# Nanobody substitutions against a metallo-beta-lactamase domain protein

The target is a metallo-beta-lactamase domain-containing protein from candidate division MSBL1.

Target sequence: MNSLNVRNLAENIYSFTSNSYFISGKIPVIIDSGNDNKILERLKEATDKLDKILITHLHPDHVGLTQNIKDEFGATVYAWKKTKDWIDEEFTDEQDIDAGNSSLEVVHTPGHSSNHVVFYGEGALFSGDLIFPSGSFGRTDLPGGSQKILVKSIERILSKYGNEIKELYPGHMQFIKENASDHVNRSLKMARSF

Starting nanobody, numbered sequentially along the chain: QVQLQESGGGLVQAGGSLRLSCTYSGQTSSIYAMGWFRQAPGKERETVATIKRSDDSTQYADAVKGRFTISRDNAKDTVYLEMNSLKPEDTAVYYCASLVIVPEDRFSVNWGQGTQVTVSS

A model of the two together, with the target as the first chain:
């Protein structure tokens, strides 16, 4: 069974952009478009085709290149809610969606924003702005945010996946390939505390 | 960067009182909330009390409600923990923490170095 083949197209970009995770394979996808033209350049170098653009949430740094990538590749854009003309499909909670050589489960995880989702497959958690390494978590004081709801979302992720989480691919900061479930628990503990 | 400095720890007899102080400096406008945490030997670090910057609303761990009070003095850039009716089980290293807004719409936690509180029976 093949693990997901994941590349962060935003690596070593220091402008205001989210991470952008390219999953290669039979069904090539990207998770979040980011907001820096270098991401589009790297994507064009990495693949001739792209099937889907999977959006964690609609904050500008995650979606800034979505139209450009859609124009270039003709990919289908998925988000939790179709609030923009360039969104083609809505996710449903606990939906399985084909990606790479496998599939991802989509989980609705509000708290940072009301329309936030994460993706999980093959031990990899693509956490958007819900969970970050070292006890960091998404701010909850912006419109649509709620810290009580964010805590419930993280609790749900641990209930579903627990120690099976091997890798963490957050919307910002470095991705984690060691002790990923410990990082998720640290975010929960901090979010509960404040 | 927010820097935190704790003081006020020490040895106290059961039933006694102690006041911890945490002075914060640096980019303090980024502070969203402050808190006190504690860690006893062999145990995980746990929340004691937190206070939000915007409205001074507070939260307390059940084990300390009615005995501990968190407060903030903006003029001195300091957060206090008033600890009364101390029990041996309150023995721990106490850490000041700040929840700060950092770039990319994240909350991040800054920690102080800790101050030892020992409550003798």
């Amino acid at each position: 069974m093949n693990s997901l083949n994941v590349r962060n197209l935003a690596e070593n970009i220091y402008s205001f952009t989210s991470n952008s995770y390219f999953i290669s394979g039979k069904i090539p996808v990207i998770i979040d478009s980011g907001n820096d033209n270098k991401i589009l350049e790297r994507l064009k170098e990495a693949t001739d085709k792209l099937d889907k653009i999977l959006i964690t949430h609609l904050h500008p740094d995650h979606v800034g290149l979505t139209q450009n990538i859609k124009d270039e590749f003709g990919a289908t854009v998925y988000a939790w809610k179709k609030t923009k003309d360039w969104i083609d499909e809505e996710f449903t909670d606990e939906q399985d969606i084909d990606a790479g050589n496998s599939s991802l489960e989509v989980v609705h995880t509000p708290g940072h924003s009301s329309n936030h989702v994460v993706f999980y497959g093959e031990g990899a958690l693509f956490s958007g702005d819900l969970i970050f390494p070292s006890g960091s978590f998404g701010r909850t004081d912006l419109p649509g945010g709620s810290q009580k709801i964010l805590v419930k979302s993280i609790e749900r992720i641990l209930s579903k996946y627990g120690n099976e989480i091997k890798e963490l691919y957050p919307g910002h900061m470095q991705f984690i390939k060691e002790n990923a479930s410990d990082h998720v628990n640290r975010s929960l503990k901090m979010a509960r505390s404040f | 960067q927010v820097q935190l400095q704790e003081s006020g720890g020490g040895l106290v007899q059961a039933g006694g009182s102690l006041r911890l102080s945490c002075t914060y400096s640096g980019q303090t406008s980024s502070i969203y909330a402050m808190g006190w945490f504690r860690q006893a030997p062999g145990k995980e670090r746990e929340t004691v009390a937190t206070i939000k910057r915007s409205d001074d609303s507070t939260q307390y761990a059940d084990a300390v409600k009615g005995r501990f009070t968190i407060s903030r003095d903006n003029a001195k850039d300091t957060v206090y923990l008033e600890m009364n009716s101390l029990k041996p089980e309150d023995t721990a290293v106490y850490y000041c923490a700040s929840l700060v807004i950092v770039p990319e719409d994240r909350f991040s936690v800054n920690w102080g170095q800790g101050t030892q509180v020992t409550v003798s029976s």

All structures and outcomes here are unverified predictions from a structural model, not measurements.

## Ile101Arg/Arg106Tyr/Phe107Tyr

In the binder's CDR3, Ile101 touches the target's Arg139, while Arg106 contacts target Phe132 and Met173 and hydrogen-bonds to Ser136. Binder Phe107 lies along target Phe137, Arg139 and Thr140, its backbone bonded to Ser136 and Phe137.

These substitutions make essentially no difference to predicted binding, so the starting design remains the baseline. Tyr106 trades its Ser136 bond for contact with target His172, and Tyr107 bonds to Thr140 and Asp141. Arg101's positive charge beside Arg139 may offset any gain.

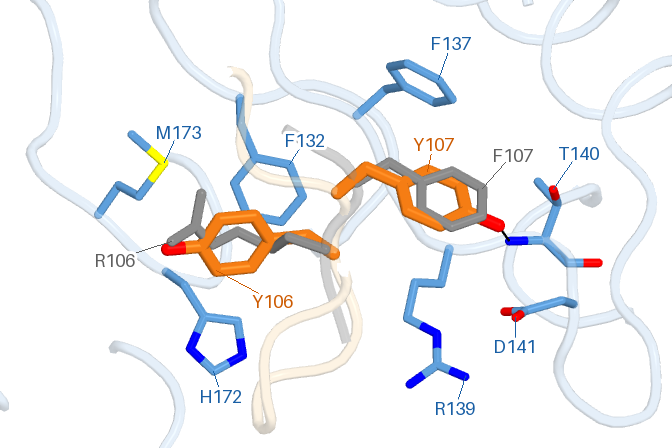
Phe107Tyr and Arg106Tyr near target Phe132, Phe137 and Asp141, with old side chains gray, new ones orange and target residues blue. Throughout, dashed lines are the polar contacts of just the one model drawn; the text goes by what most predictions agree on, which may be fewer bonds.

## Tyr32Lys/Arg106Ser/Phe107Arg

Tyr32, in CDR1, rests against target Asp141, while Arg106 and Phe107 cover the target's Phe132 and Phe137.

Next to the baseline, this variant is predicted to bind far worse. No reliable binding arrangement emerges, so there are no contacts to interpret. Losing two aromatic rings and a long side chain together is a plausible cause.

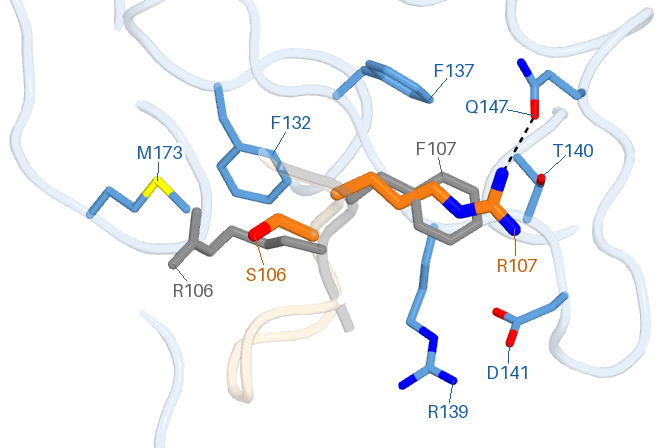
Phe107Arg and Arg106Ser with target Phe132, Phe137 and Arg139.

## Ile101Arg/Asp105Gly

Ile101 touches target Arg139. Binder Asp105 forms a salt bridge and a backbone hydrogen bond with that arginine, but also sits near the target's negative Asp61.

The pair leaves the binder's modelled hold tighter and becomes the baseline. Arg101 now forms a salt bridge with target Asp141, and Gly105 keeps the backbone bond. Relief of repulsion from Asp61 may help. Arg101 brought neither this bridge nor a gain earlier, so its value may depend on its neighbours.

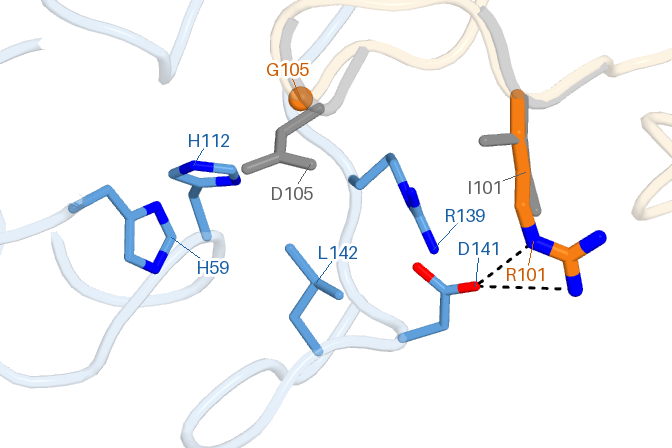
Asp105Gly and Ile101Arg with target His112, Arg139 and Asp141.

## Ala33Asp/Phe107Tyr

Ala33, in CDR1, touches Phe194, the last residue of the target sequence. Binder Phe107 spans target Phe137 to Asp141.

Here the substitutions lower predicted binding and are dropped. Asp33 still meets Phe194, and Tyr107 bonds to the Thr140 backbone but loses Asp141. Since Tyr107 appeared in a neutral variant, I suspect the negative charge placed against a hydrophobic, chain-ending residue.

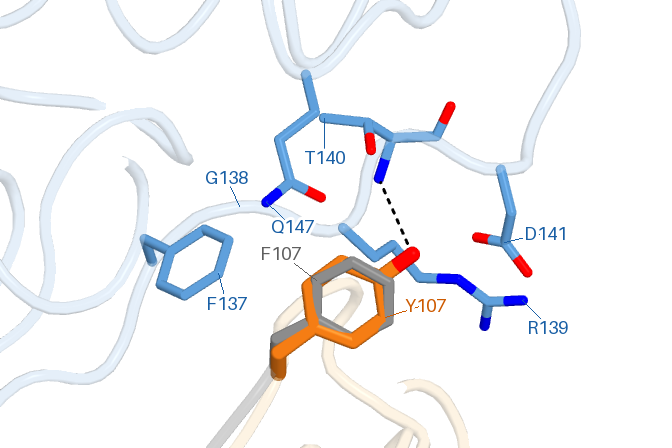
Phe107Tyr with target Phe137, Thr140 and Asp141.

## Tyr32Trp/Gly105Arg/Phe107Thr

Tyr32 and Phe107 both touch target Asp141, while Gly105 only bonds to the Arg139 backbone.

Following these substitutions, computed binding is sharply reduced. Trp32 keeps its contact, and Arg105 even gains a salt bridge to target Asp61. However, Thr107 no longer reaches Thr140 or Asp141, and binder Arg106 loses its Ser136 bond. The missing ring and added bulk at 105 may both contribute.

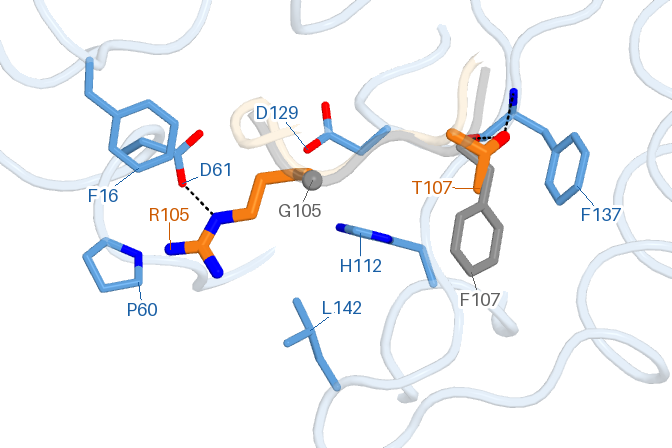
Phe107Thr and Gly105Arg with target Phe16, Asp61 and Phe137.

## Gln59Glu/Arg101Leu/Phe107Val

Gln59, in CDR2, hydrogen-bonds to the target's Phe194 backbone. Arg101 pairs with target Asp141, which Phe107 also touches.

This combination is predicted to impair binding. Glu59 has no stable partner, Leu101 cannot form the salt bridge, and Val107 falls short of Thr140 and Asp141. Each position gives something up, so none can be singled out.

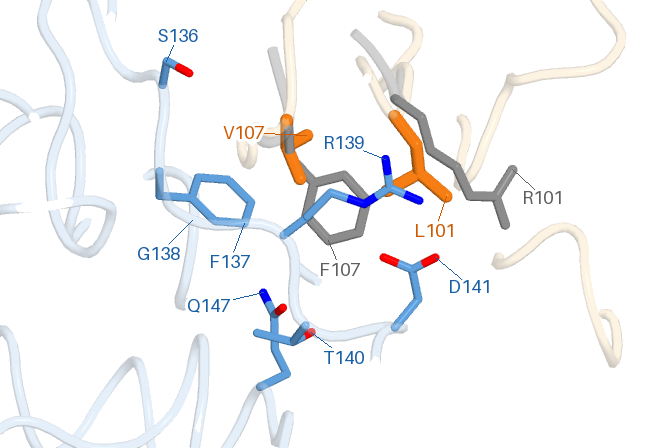
Phe107Val and Arg101Leu with target Phe137, Arg139 and Asp141.

## Thr50Phe/Gly105Glu

Thr50, in CDR2, bonds to the target's Ser193 backbone and touches Phe194. Gly105 bonds to target Arg139.

Compared with the baseline, the variant is expected to bind much worse. Glu105 adds bonds to target His112 and His172, but Phe50 and binder Gln59 lose their bonds to the target's tail. Crowding at either site could be responsible.

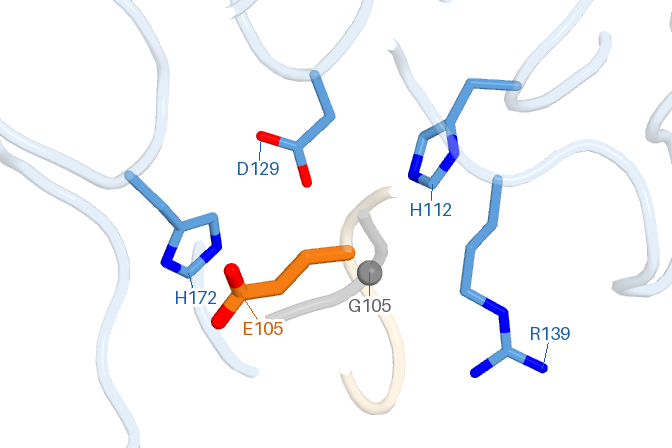
Gly105Glu with target His112, Arg139 and His172.

## Met34Leu/Glu104Asn/Gly105Gln

Met34, in CDR1, only grazes target Phe194. Glu104, in CDR3, contacts target Phe16 and His172, next to Gly105's bond with Arg139.

These substitutions leave the predicted grip much looser. Leu34 stays peripheral, Asn104 loses Phe16, and Gln105 leans on Arg139. Such modest contact changes hardly explain the drop, though losing glycine's small size and flexibility is a recurring suspect.

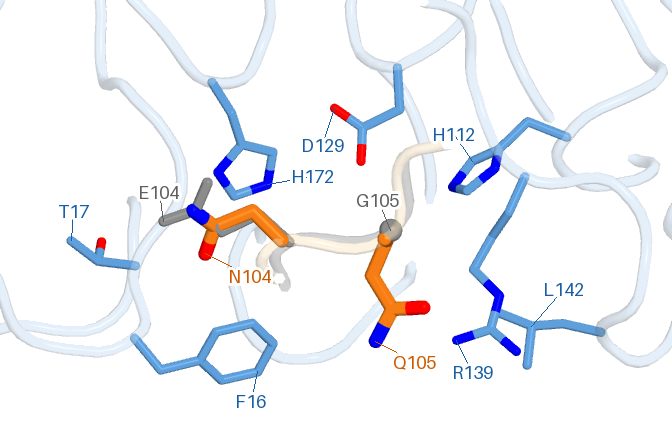
Gly105Gln and Glu104Asn with target Phe16, Arg139 and His172.

## Arg106Ile/Ser108Thr

Arg106 lies against target Phe132 and Met173 and bonds to Ser136, which binder Ser108 just brushes.

Here the pair keeps modelled binding steady, and the baseline stands. Ile106 contacts Phe132, His172 and Met173, while Thr108 remains marginal. The Ser136 bonds from binder positions 106 and 107 disappear, suggesting that nonpolar contact can make up for them.

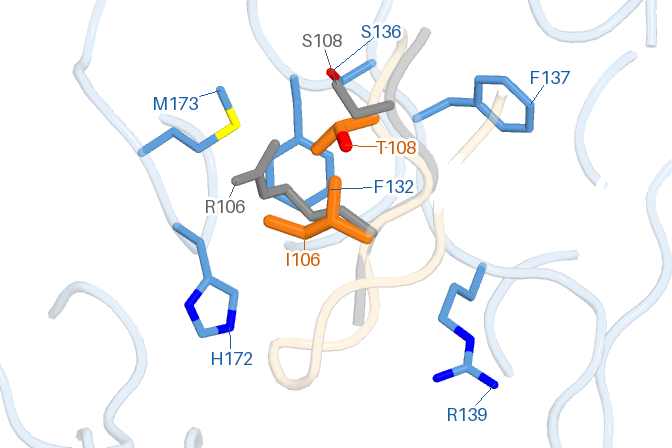
Arg106Ile and Ser108Thr with target Phe132, Ser136 and Met173.

## Gln59Glu/Ala97Arg/Gly105Thr

Gln59 bonds to target Phe194, which Ala97, at the base of CDR3, scarcely reaches. Gly105 bonds to target Arg139.

With these substitutions, predicted binding is greatly reduced. Glu59 loses its bond, and Thr105 touches target Phe16 and His172. Arg97 reaches target Ser193 as framework Thr47 loses it and framework Arg45 releases Lys189, so the long side chain may be displacing existing contacts.

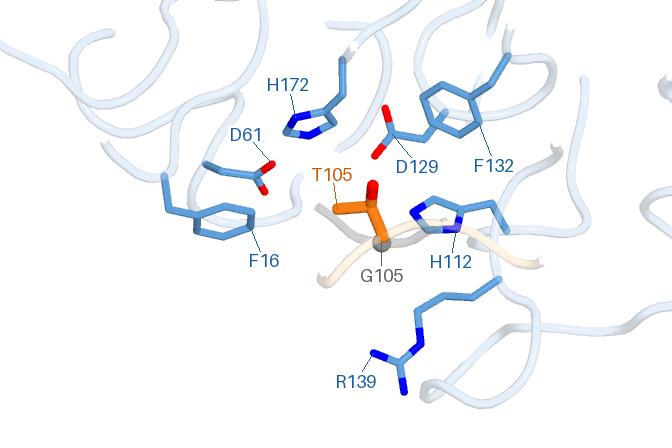
Gly105Thr with target Phe16, Arg139 and His172.

## Pro103Gly/Glu104Leu/Arg106Tyr

Pro103, in CDR3, has no lasting target contact. Glu104 touches target Phe16 and His172, and Arg106 meets Phe132, Ser136 and Met173.

The trio is predicted to improve binding and becomes the baseline. Gly103 bonds through its backbone to target Arg139. Leu104 nestles among target Phe16, Pro60 and Leu142, and both its backbone and Gly105's bond to His112. Tyr106 covers Phe132, His172 and Met173. A more flexible loop may let leucine settle into a hydrophobic patch, although no substitution is tested alone.

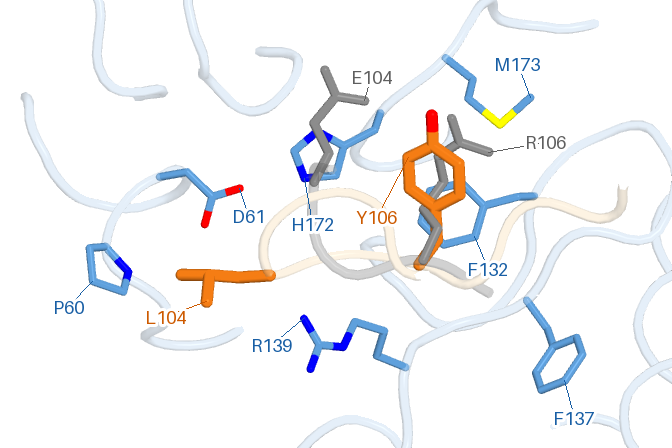
Arg106Tyr and Glu104Leu with target Pro60, Phe132 and Met173.

## Phe107Tyr/Ser108Thr

Phe107 contacts target Phe137, Arg139 and Asp141, while Ser108 skims Ser136.

Next to the baseline, this variant is predicted to bind about equally well and is not kept. Tyr107 bonds to Thr140 and Asp141, and Thr108 to Ser136, while binder Leu104 loses its His112 bond. The new bonds may do little more than replace bonds to water.

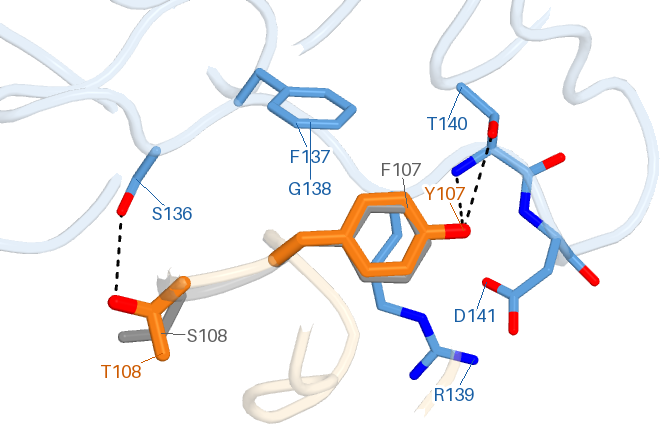
Phe107Tyr and Ser108Thr with target Ser136, Thr140 and Asp141.

## Gly35Tyr/Gly105Lys/Phe107Asn

Gly35, in CDR1, lies at the edge of target Phe194. Gly105 bonds to target His112 and Arg139, and Phe107 rests along Phe137 and Arg139.

The substitutions leave the computed hold far looser. Lys105 loses both bonds, and Asn107 loses the ring's packing. Tyr35 reaches target Met190 and Ser193, while framework Phe37 loses Ser193 and Phe194. Both the loop and the framework patch appear disrupted.

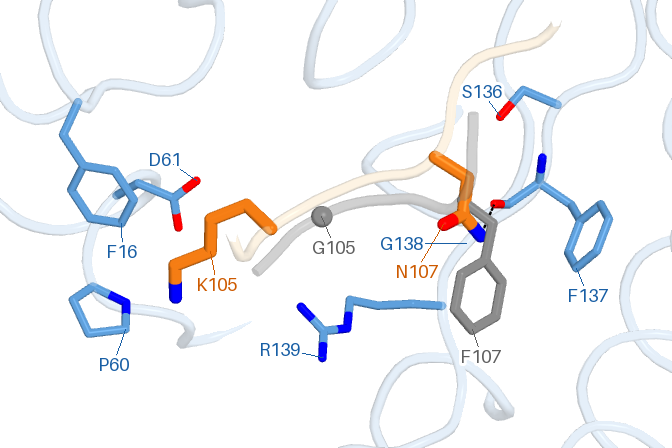
Phe107Asn and Gly105Lys with target Phe16, Phe137 and Arg139.

## Gly35Leu/Leu104Tyr

Gly35 has minimal contact with target Phe194, and Leu104 sits among target Phe16, Pro60 and Leu142.

Here the pair lowers predicted binding sharply. Tyr104 keeps leucine's contacts and adds target His59. Leu35 meets Phe194, but binder Phe37 again loses Ser193 and Phe194, and Thr50 loses its Ser193 bond. A side chain at 35 probably takes space the target's tail needs.

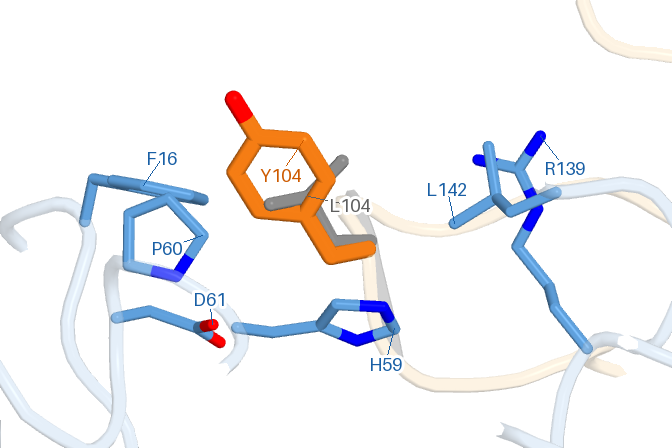
Leu104Tyr with target Phe16, His59, Pro60 and Leu142.

## Gly35Leu/Thr50Gly/Leu104Val

Gly35 and Thr50 border target Phe194, with Thr50 bonded to Ser193. Leu104 occupies the target's Phe16 patch.

Following these substitutions, expected binding is reduced. Leu35 touches Phe194, and binder Phe37 loses the same contacts. Gly50 gives up the Ser193 bond, and Val104 reaches only target Leu142. The drop is smaller than in the previous variant, perhaps because Gly50 makes room for Leu35.

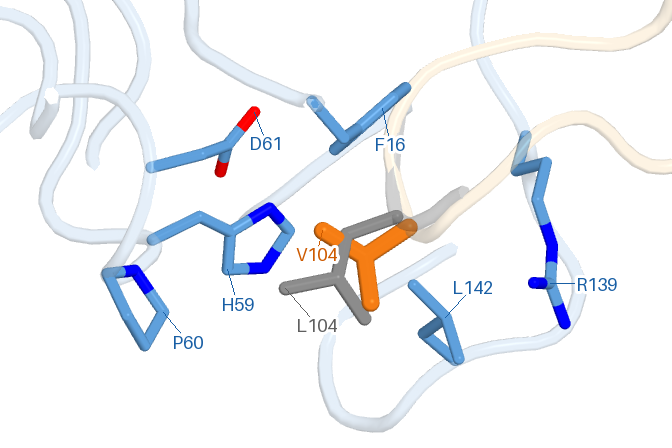
Leu104Val with target Phe16, Pro60 and Leu142.

## Ala33Lys/Phe107Tyr

Ala33 touches target Phe194, and Phe107 contacts target Phe137, Arg139 and Asp141.

This pair is expected to make essentially no difference to binding, so the baseline stays. Lys33 bonds to target Gln147 and the Phe194 backbone, and Tyr107 to Thr140 and Asp141, while binder Phe37 loses Met190. Lysine's tolerance supports the idea that negative charge was Asp33's problem.

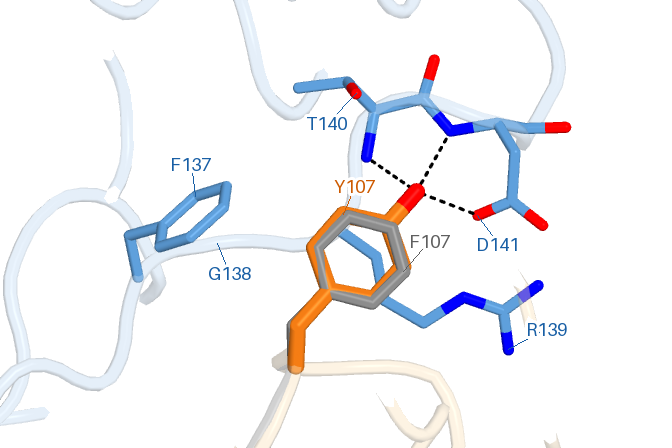
Phe107Tyr with target Phe137, Thr140 and Asp141.

## What this target wants from a binder

The best design overall carries Ile101Arg/Pro103Gly/Glu104Leu/Asp105Gly/Arg106Tyr and is predicted to bind better than the start, with a confidently modelled interface.

Final sequence: QVQLQESGGGLVQAGGSLRLSCTYSGQTSSIYAMGWFRQAPGKERETVATIKRSDDSTQYADAVKGRFTISRDNAKDTVYLEMNSLKPEDTAVYYCASLVRVGLGYFSVNWGQGTQVTVSS

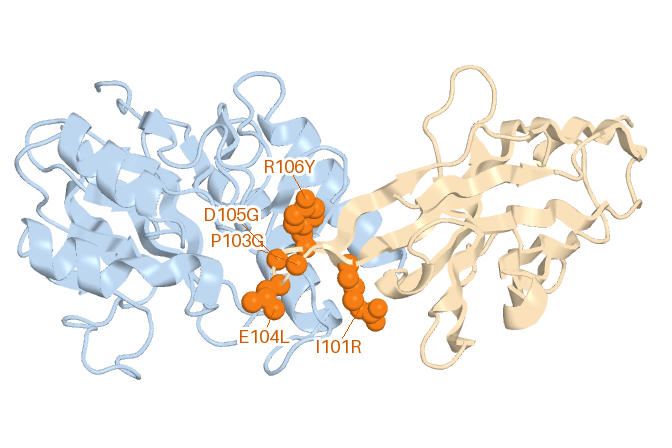
The whole final complex, with the target pale blue, the binder pale orange and side chains that differ from the start as orange spheres.

The predictions favor a flexible CDR3 that bonds through its backbone to target His112, Phe137 and Arg139. Glycine suits binder positions 103 and 105, and every variant replacing Gly105 fares far worse, though always alongside other substitutions. They also favor arginine at 101 for target Asp141, leucine at 104 for the Phe16 patch, and nonpolar surface at 106 against Phe132 and Met173. Position 107 prefers an aromatic ring, with tyrosine offering no clear advantage over phenylalanine.

At the target's tail, from Lys189 to Phe194, the predictions favor the original binder residues: Phe37 and Leu99 for packing, and Arg45, Thr47, Thr50 and Gln59 for hydrogen bonds. They argue against bulk at 35, 50 or 97 and acidic side chains at 33 or 59, and they give little reward for extra polar contacts in themselves.